The starting design is a 65-residue minibinder that lies against a glyoxalase from Bacteroidota mainly through its second strand. In this document, structures and effects on binding alike come from computation, not measurement.

Target sequence: MIKGLFETHIEVSNMEEAIAFYSNILNLELAHIDHPRRIAFLWLTPAKKAMLGLWEKPSPIQKRHFAFQCDLEFIRDSAVSWLEKNDLKPYNFLNNGSAEPMVFAWMPAIAIYFDDPDGNSLEFISMLEGQGLPELGVINYVDWLKITETIQKPT

Starting design: MLLTVPFRGRPWYVYSSDYENVTAEDLINIAIKDIAKKFGLTEEQAREELEDSLPELKKQFEAQR

Structure prediction before any mutation:
């Protein structure tokens, strides 16, 4: 039976730039390059647990979206400044002009978005502890904590 | 042509599809520039940290020719 998603791929317009971005900036391990087909395969960290394929295609590429699983502490405390330090533009699901990470209360999970050089939509995401609260929709992390602290603190 | 540059305990990758014209020095210089930018170093500082690796990087490159 299916145990998870092992591999997906995206289109990139320039293999040299894409390898530099995904391997050196995002810190993914380069596994293999299929030179004739113009495909770079990257291990996700830790190695051999999942794989991303970078398929070189002429512009315009077909833009796609996927999410990287990250530590909660990274997304909560560091991801926005880390993205900005690397000349990337963080945005949230609400497209509200803020870089603030948002909580999908129904999962529940915290997430932040950014684009690769070709405009593929990328995401850092981490599951949060506790019961999903779908009625809250998408809210900021501070409000999520206030609501869940109230529920989790017995009187 | 792929160069795998060990730097501060992690691999740093530089790729060029210009198999006929690219040199080892071209890829080493790209790595130095990108590493310097990433880690807030001067290119001289980055080159100095890589100095002991340069002979092996040149061997790695020539093995692909």
């Amino acid at each position: 039976m299916i145990k998870g998603l092992f591999e997906t791929h995206i289109e990139v317009s320039n293999m040299e730039e894409a390898i530099a971005f995904y391997s050196n900036i995002l810190n993914l391990e380069l596994a293999h390059i299929d030179h004739p087909r113009r495909i770079a395969f990257l291990w996700l960290t830790p190695a051999k647990k999942a794989m991303l394929g970078l398929w070189e295609k002429p512009s315009p590429i077909q833009k796609r979206h996927f999410a990287f699983q990250c530590d909660l502490e990274f997304i909560r405390d560091s991801a926005v400044s880390w993205l900005e330090k690397n000349d990337l533009k963080p945005y949230n699901f609400l497209n509200n002009g803020s870089a603030e990470p948002m909580v999908f209360a129904w999962m529940p999970a915290i997430a932040i978005y950014f684009d690769d050089p070709d405009g593929n939509s990328l995401e850092f995401i981490s599951m949060l502890e506790g019961q999903g609260l779908p009625e809250l929709g998408v809210i900021n992390y501070v409000d999520w904590l206030k609501i869940t602290e109230t529920i989790q603190k017995p009187t | 042509m792929l160069l795998t540059v060990p730097f501060r305990g992690r691999p740093w990758y530089v790729y060029s599809s210009d198999y006929e014209n690219v040199t080892a020095e071209d890829l080493i210089n790209i790595a130095i520039k990108d590493i310097a930018k990433k880690f807030g170093l001067t290119e001289e500082q980055a080159r100095e940290e890589l100095e002991d690796s340069l002979p092996e990087l040149k061997k790695q490159f020539e093995a692909q020719r």

Along that strand, binder R10 hydrogen-bonds to target N27, and binder W12 rests against target N24. Binder Y13 lies against target S23 and L30, with a main-chain hydrogen bond to N24 and another bond to the backbone of L30. Binder Y15 sits among target M15, E16, I19, I33 and H35, and hydrogen-bonds to H35 and R38. Nearby, binder L2 covers target L30 and I33, while the binder's loop residues S17 and Y19 bond to target E16 and H35, respectively.

The first design changes K to I at position 38, in the binder's first helix, and scores about level with the start. The lysine only grazes target I25 and N86, and the isoleucine grazes I25 alone. Binder R10 gains a hydrogen bond to the backbone of target N24, without evident benefit. The start remains the working design, on which each new design is built.

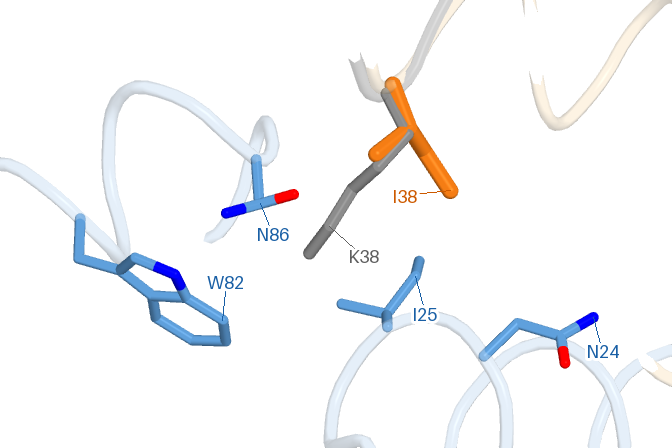
K to I at binder position 38 near target N24, I25, W82 and N86, with the old side chain gray, the new one orange and target residues blue. Each close-up shows one of several predicted models, with close polar atoms joined by dashes; some don't hold up in repeat predictions, and the text doesn't count them.

The next design combines W to I at position 12, Y to R at 13, D to E at 18 and K to L at 37. It scores far below the working design and cannot be placed reliably on the target. The edits remove the aromatic rings that meet target N24, S23 and L30, a plausible cause, though no single edit can be blamed.

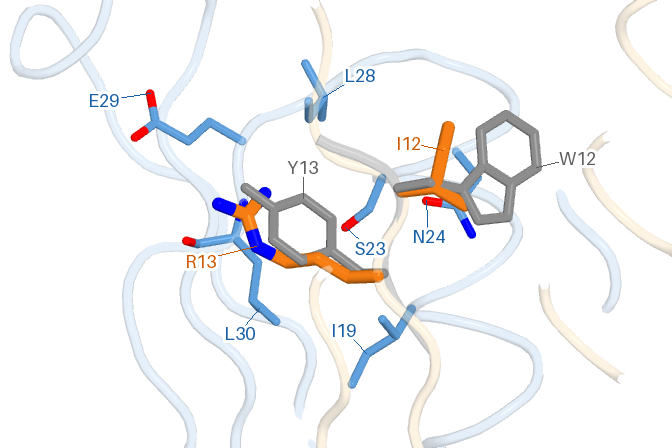
Y to R at 13 and W to I at 12, overlaid on the earlier pose, with target S23, N24 and L30.

With W to N at position 12, S to Y at 16, S to Y at 17 and K to H at 37, the design scores far below the working design. Its placement is uncertain. Both binder serines lie by target E16, where tyrosines may be too bulky, and the ring against target N24 is also gone. These effects cannot be separated.

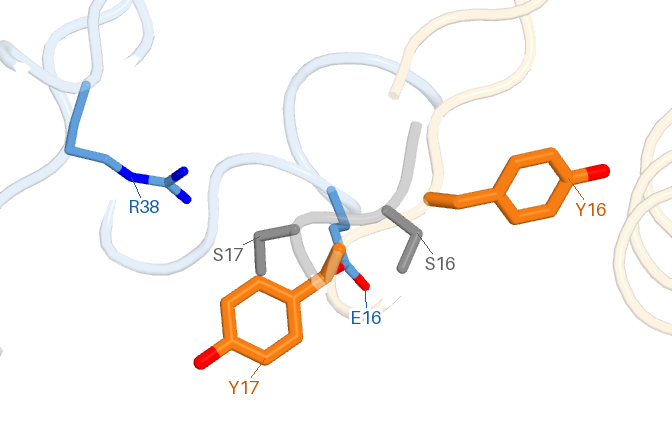
S to Y at 16 and 17, overlaid on the earlier pose, with target E16 and R38.

Another design carries W to F at position 12, Y to R at 13, Y to E at 15 and S to K at 17. It falls far below the working design, with no dependable binding geometry. Charged side chains replace the tyrosines that cover target L30, I19 and I33, and burying charge on such nonpolar surface is usually costly. The individual contributions are unresolved.

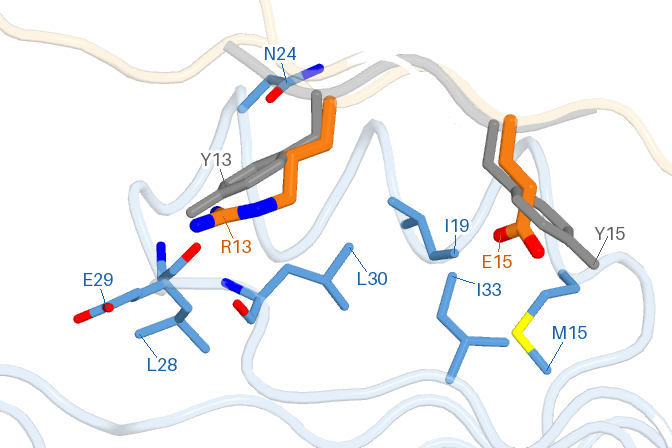
Y to E at 15 and Y to R at 13, overlaid on the earlier pose, with target M15, I19, L30 and I33.

W to Y at position 12, Y to F at 15, S to D at 17 and K to R at 38 together score below the working design. The model no longer settles on an arrangement. Phenylalanine lacks the hydroxyl with which binder Y15 can bond to target H35 and R38, and the aspartate brings negative charge near target E16. Either could contribute, as could the other edits.

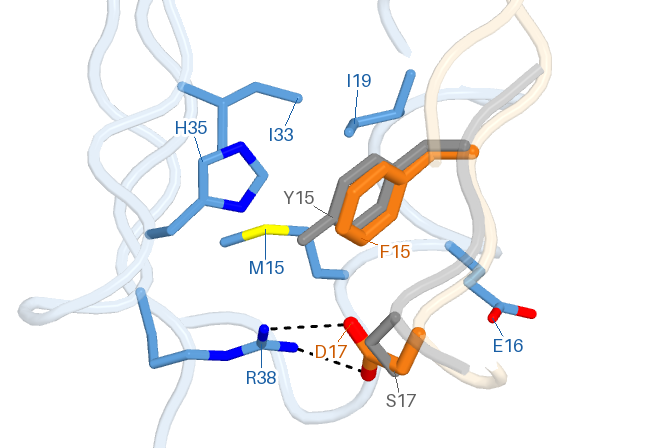
Y to F at 15 and S to D at 17, with target E16, I19, H35 and R38.

K to S at position 38 leaves the score essentially unchanged. The short serine gives up the lysine's faint contact with target I25 and N86, while binder R10 comes to rest against target N24 and bonds to its backbone. The lysine appears to contribute little in this setting, and the working design stays as it is.

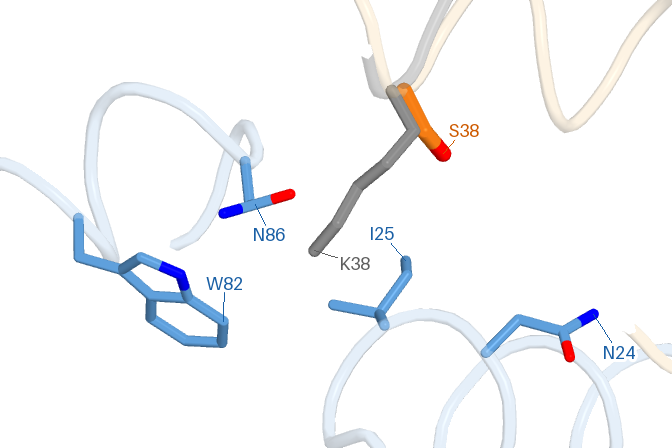
K to S at 38, with target N24, I25, W82 and N86.

Changing Y to F at position 13 gives a design that scores below the working design. Only the hydroxyl is removed, yet the docking becomes uncertain. That group is the likely donor in the hydrogen bond to the backbone of target L30, so the ring alone seems insufficient here.

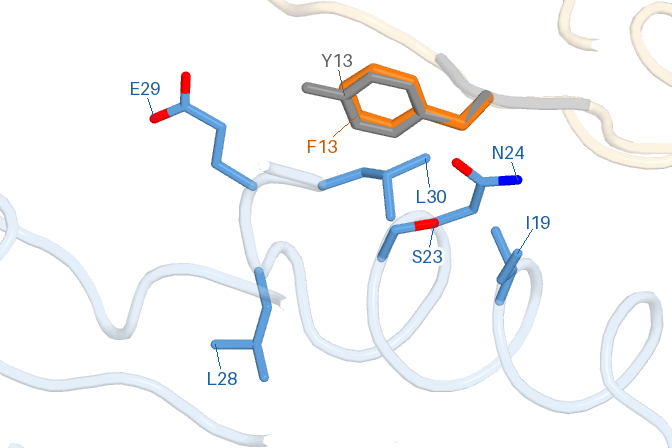
Y to F at 13, with target S23, N24, L28 and L30.

The design with L to E at position 2, in the binder's first strand, also scores below the working design. The leucine covers target L30 and I33, whereas the glutamate variant has no trustworthy placement. A carboxylate is probably a poor partner for these hydrocarbon side chains.

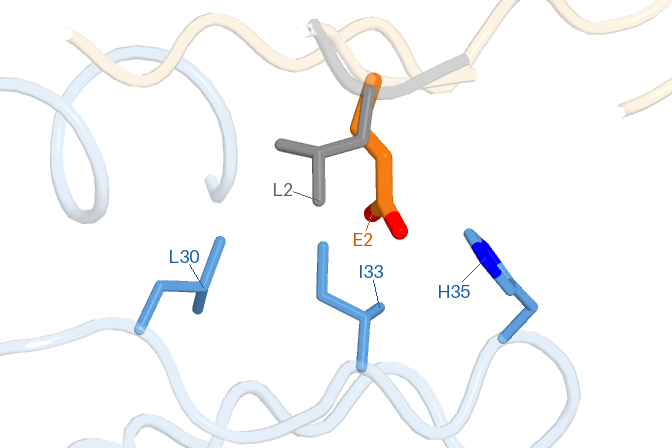
L to E at 2, with target L30, I33 and H35.

D to Q at position 18 scores on a par with the working design. Neither side chain at this loop position keeps up a contact with the target, which probably explains why removing the charge matters so little. The edit is not kept.

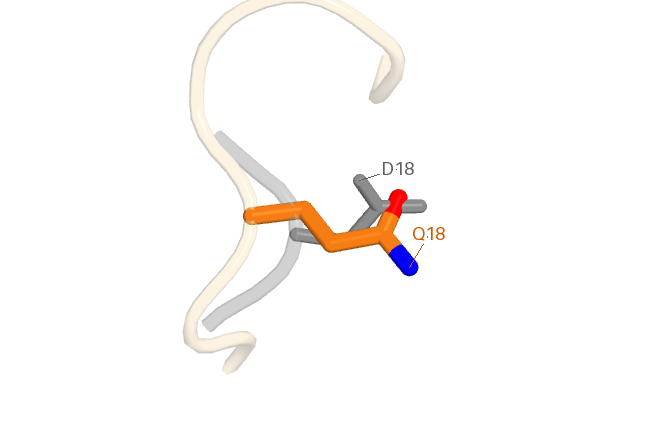
D to Q at 18, with no target residue near enough to be drawn.

For K to H at position 37, the score is about the same as the working design's. Lysine and histidine both just brush target D87 from the binder's first helix. The lysine makes no salt bridge in this pose, so there seems to be little to lose, and it stays in place.

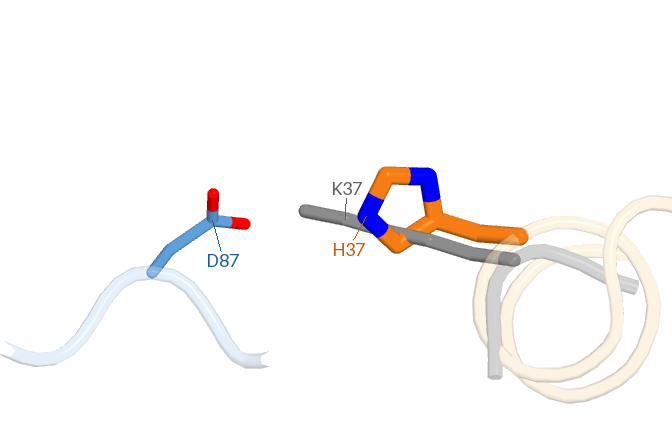
K to H at 37, with target D87.

K to R at position 38 likewise scores level with the working design. The arginine lies more fully against target I25, and binder R10 again bonds to the backbone of target N24. The added contact brings no clear predicted advantage, and the edit is set aside.

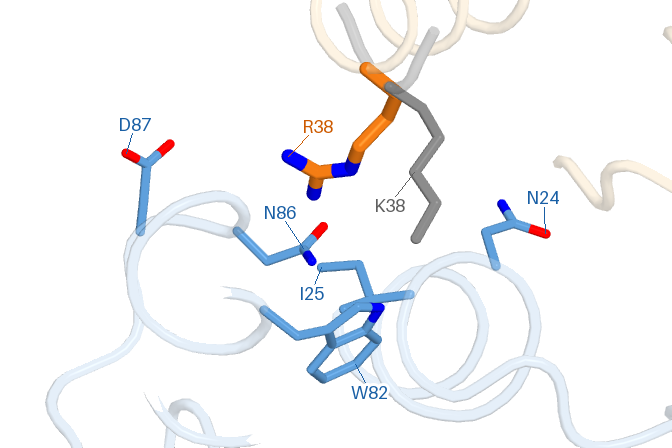
K to R at 38, with target N24, I25, N86 and D87.

Replacing L with A at position 2 puts the design below the working design. Alanine is nonpolar but presumably too short to cover target L30 and I33, and the pose becomes unreliable. Together with the glutamate result, this suggests that the position needs nonpolar bulk.

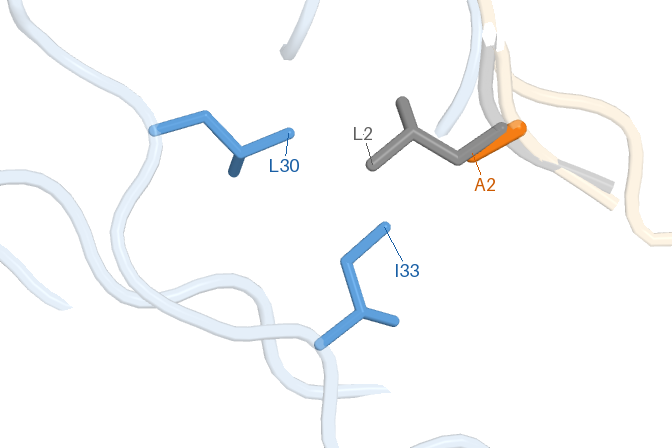
L to A at 2, with target L30 and I33.

Y to M at position 15 scores below the working design. The tyrosine spreads over target M15, E16, I19, I33 and H35, while the methionine variant cannot be positioned with confidence. Methionine offers neither a flat ring nor a hydroxyl, so hydrophobicity alone seems not to satisfy this site.

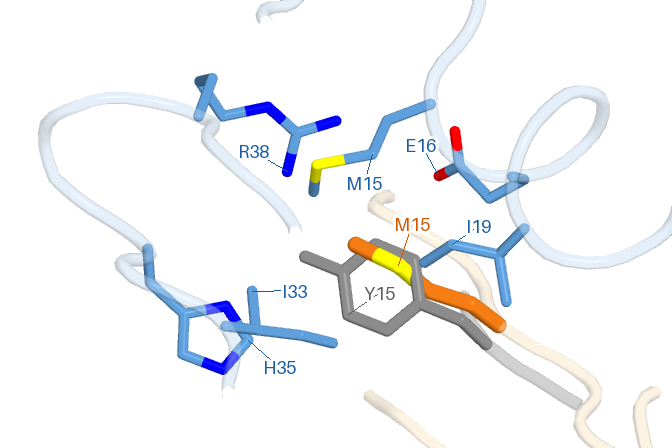
Y to M at 15, with target M15, E16, I19, I33, H35 and R38.

W to F at position 12, made alone, scores far above the working design. Phenylalanine rests against target N24 as tryptophan does, but new hydrogen bonds form around it: binder D34 to N24, and binder R10 and K38 to the backbone of N24. The smaller ring may let the binder's strand and helix close around this asparagine. The same edit was part of an earlier design that scored far below the start, which points to its companions as the cause there. This becomes the working design.

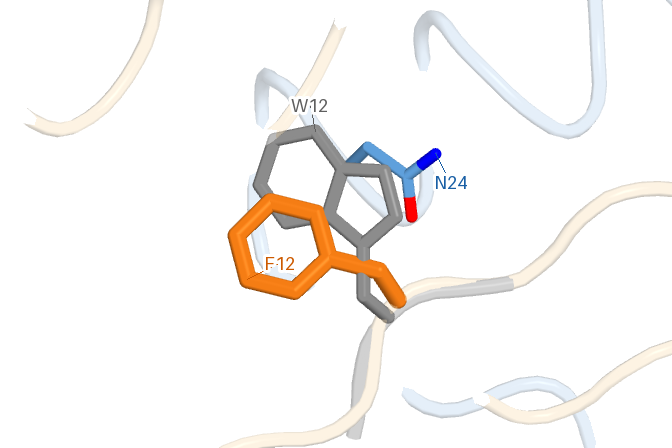
W to F at 12, with target N24.

Y to R at position 13, now without other edits, drops the score far below that of the working design. The tyrosine lies against target S23 and L30, and with arginine no reliable complex emerges. A flexible, charged chain probably cannot substitute for the ring. This edit may also account for much of the loss in the earlier combinations that contain it.

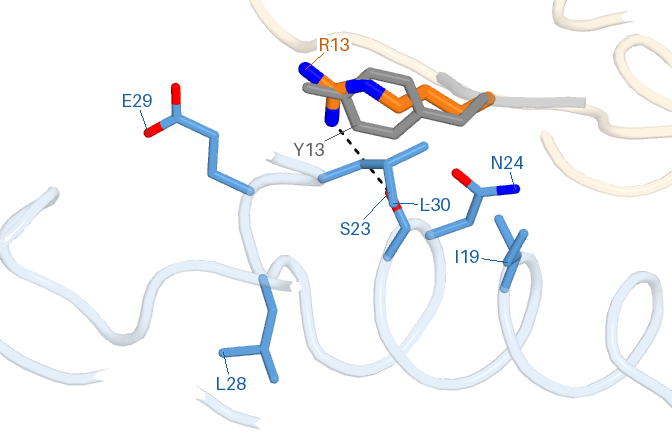
Y to R at 13, with target S23, N24, E29 and L30.

D to Y at position 34, in the binder's first helix, scores about even with the working design. The aspartate's hydrogen bond to target N24 gives way to a ring lying across target A20, N24 and I25, and binder R10 loses its bond to the N24 backbone. Broader surface contact appears to offset the lost bonds and no more, so the edit is not adopted here.

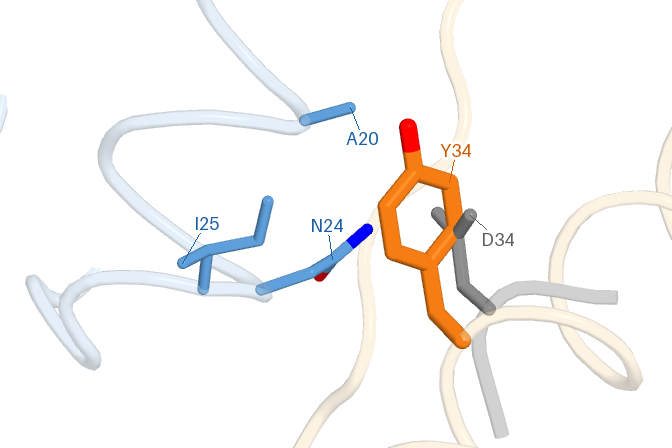
D to Y at 34, with target A20, N24 and I25.

The next design combines P to K at position 11, V to G at 14, D to S at 18 and D to Y at 34, and it scores above the working design. The proline only skims target N24, whereas the lysine forms a salt bridge with target E29. Binder Y34 again covers target A20, N24 and I25, binder S18 lightly touches target E16, and position 14 has no lasting contact before or after.

Elsewhere, binder R10 settles against target N27 but loses a bond to the backbone of target S23. Binder Y13 recovers its bond to the L30 backbone, which is absent from the preceding working design, and binder Y15 loses contact with target H35. Since the edit at 34 is neutral alone, the others probably matter. The salt bridge is an attractive explanation, but it is not tested separately. All four edits pass into the working design.

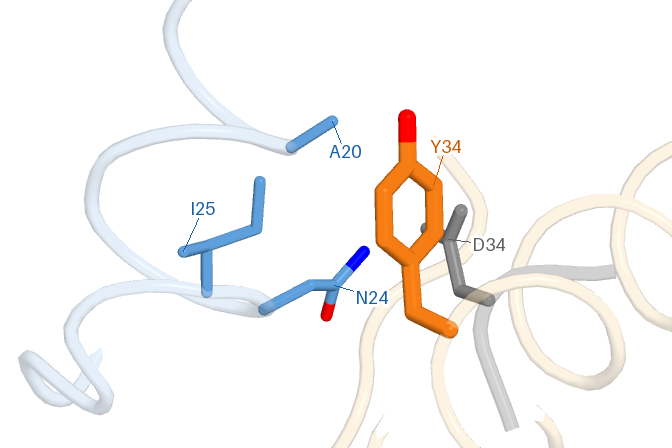
D to Y at 34, with target A20, N24 and I25.

With K to Q at position 38, the design scores above the working design. The lysine by now has no persistent target contact, while the glutamine hydrogen-bonds to target N86. Its amide can both donate and accept, which suits an asparagine partner. Isoleucine, serine and arginine made no such bond, although they were tried in the starting design. The edit is kept.

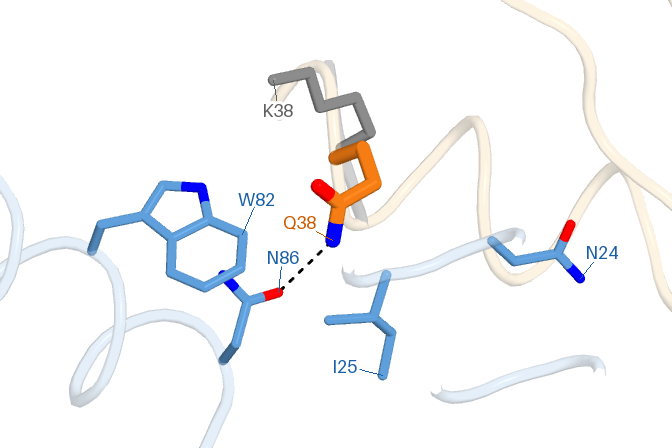
K to Q at 38, with target N24, I25, W82 and N86.

This last design is the best overall, scoring far above the start with a confidently predicted interface. It carries K11, F12, G14, S18, Y34 and Q38.

Final design: MLLTVPFRGRKFYGYSSSYENVTAEDLINIAIKYIAKQFGLTEEQAREELEDSLPELKKQFEAQR

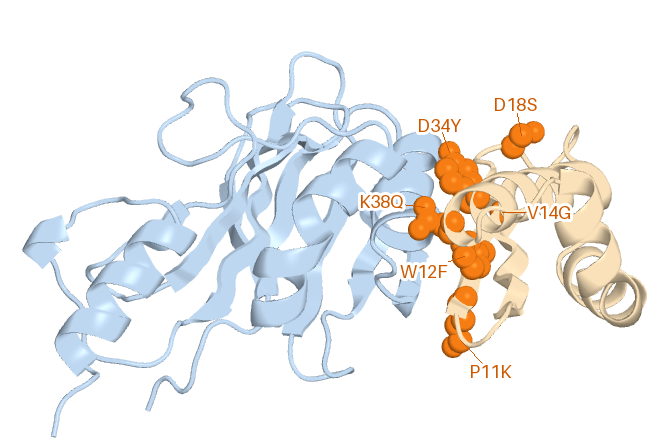
The final complex, with the target pale blue, the binder pale orange and side chains that differ from the start as orange spheres.

The predictions favor a binder that lays aromatic side chains along the target helix running from M15 to I25 and the neighboring strand residues. They prefer tyrosine at binder position 13, against target S23 and L30, and at 15, against target M15, E16, I19 and I33 with a hydrogen bond to target R38. Phenylalanine is preferred to tryptophan at position 12, beside target N24, and position 2 calls for a sizable nonpolar residue such as leucine over target L30.

Around this core, the best model uses polar partners: binder R10 for target N24 and N27, K11 for E29, S17 for E16, K37 for D87 and Q38 for N86. Of these, only the glutamine shows a benefit as a single edit. Position 34 accepts aspartate or tyrosine, and positions 18 and 37 tolerate the single edits tried. The predictions argue against shrinking or charging position 2, replacing Y13 with arginine or even phenylalanine, and giving up the aromatic ring at position 15.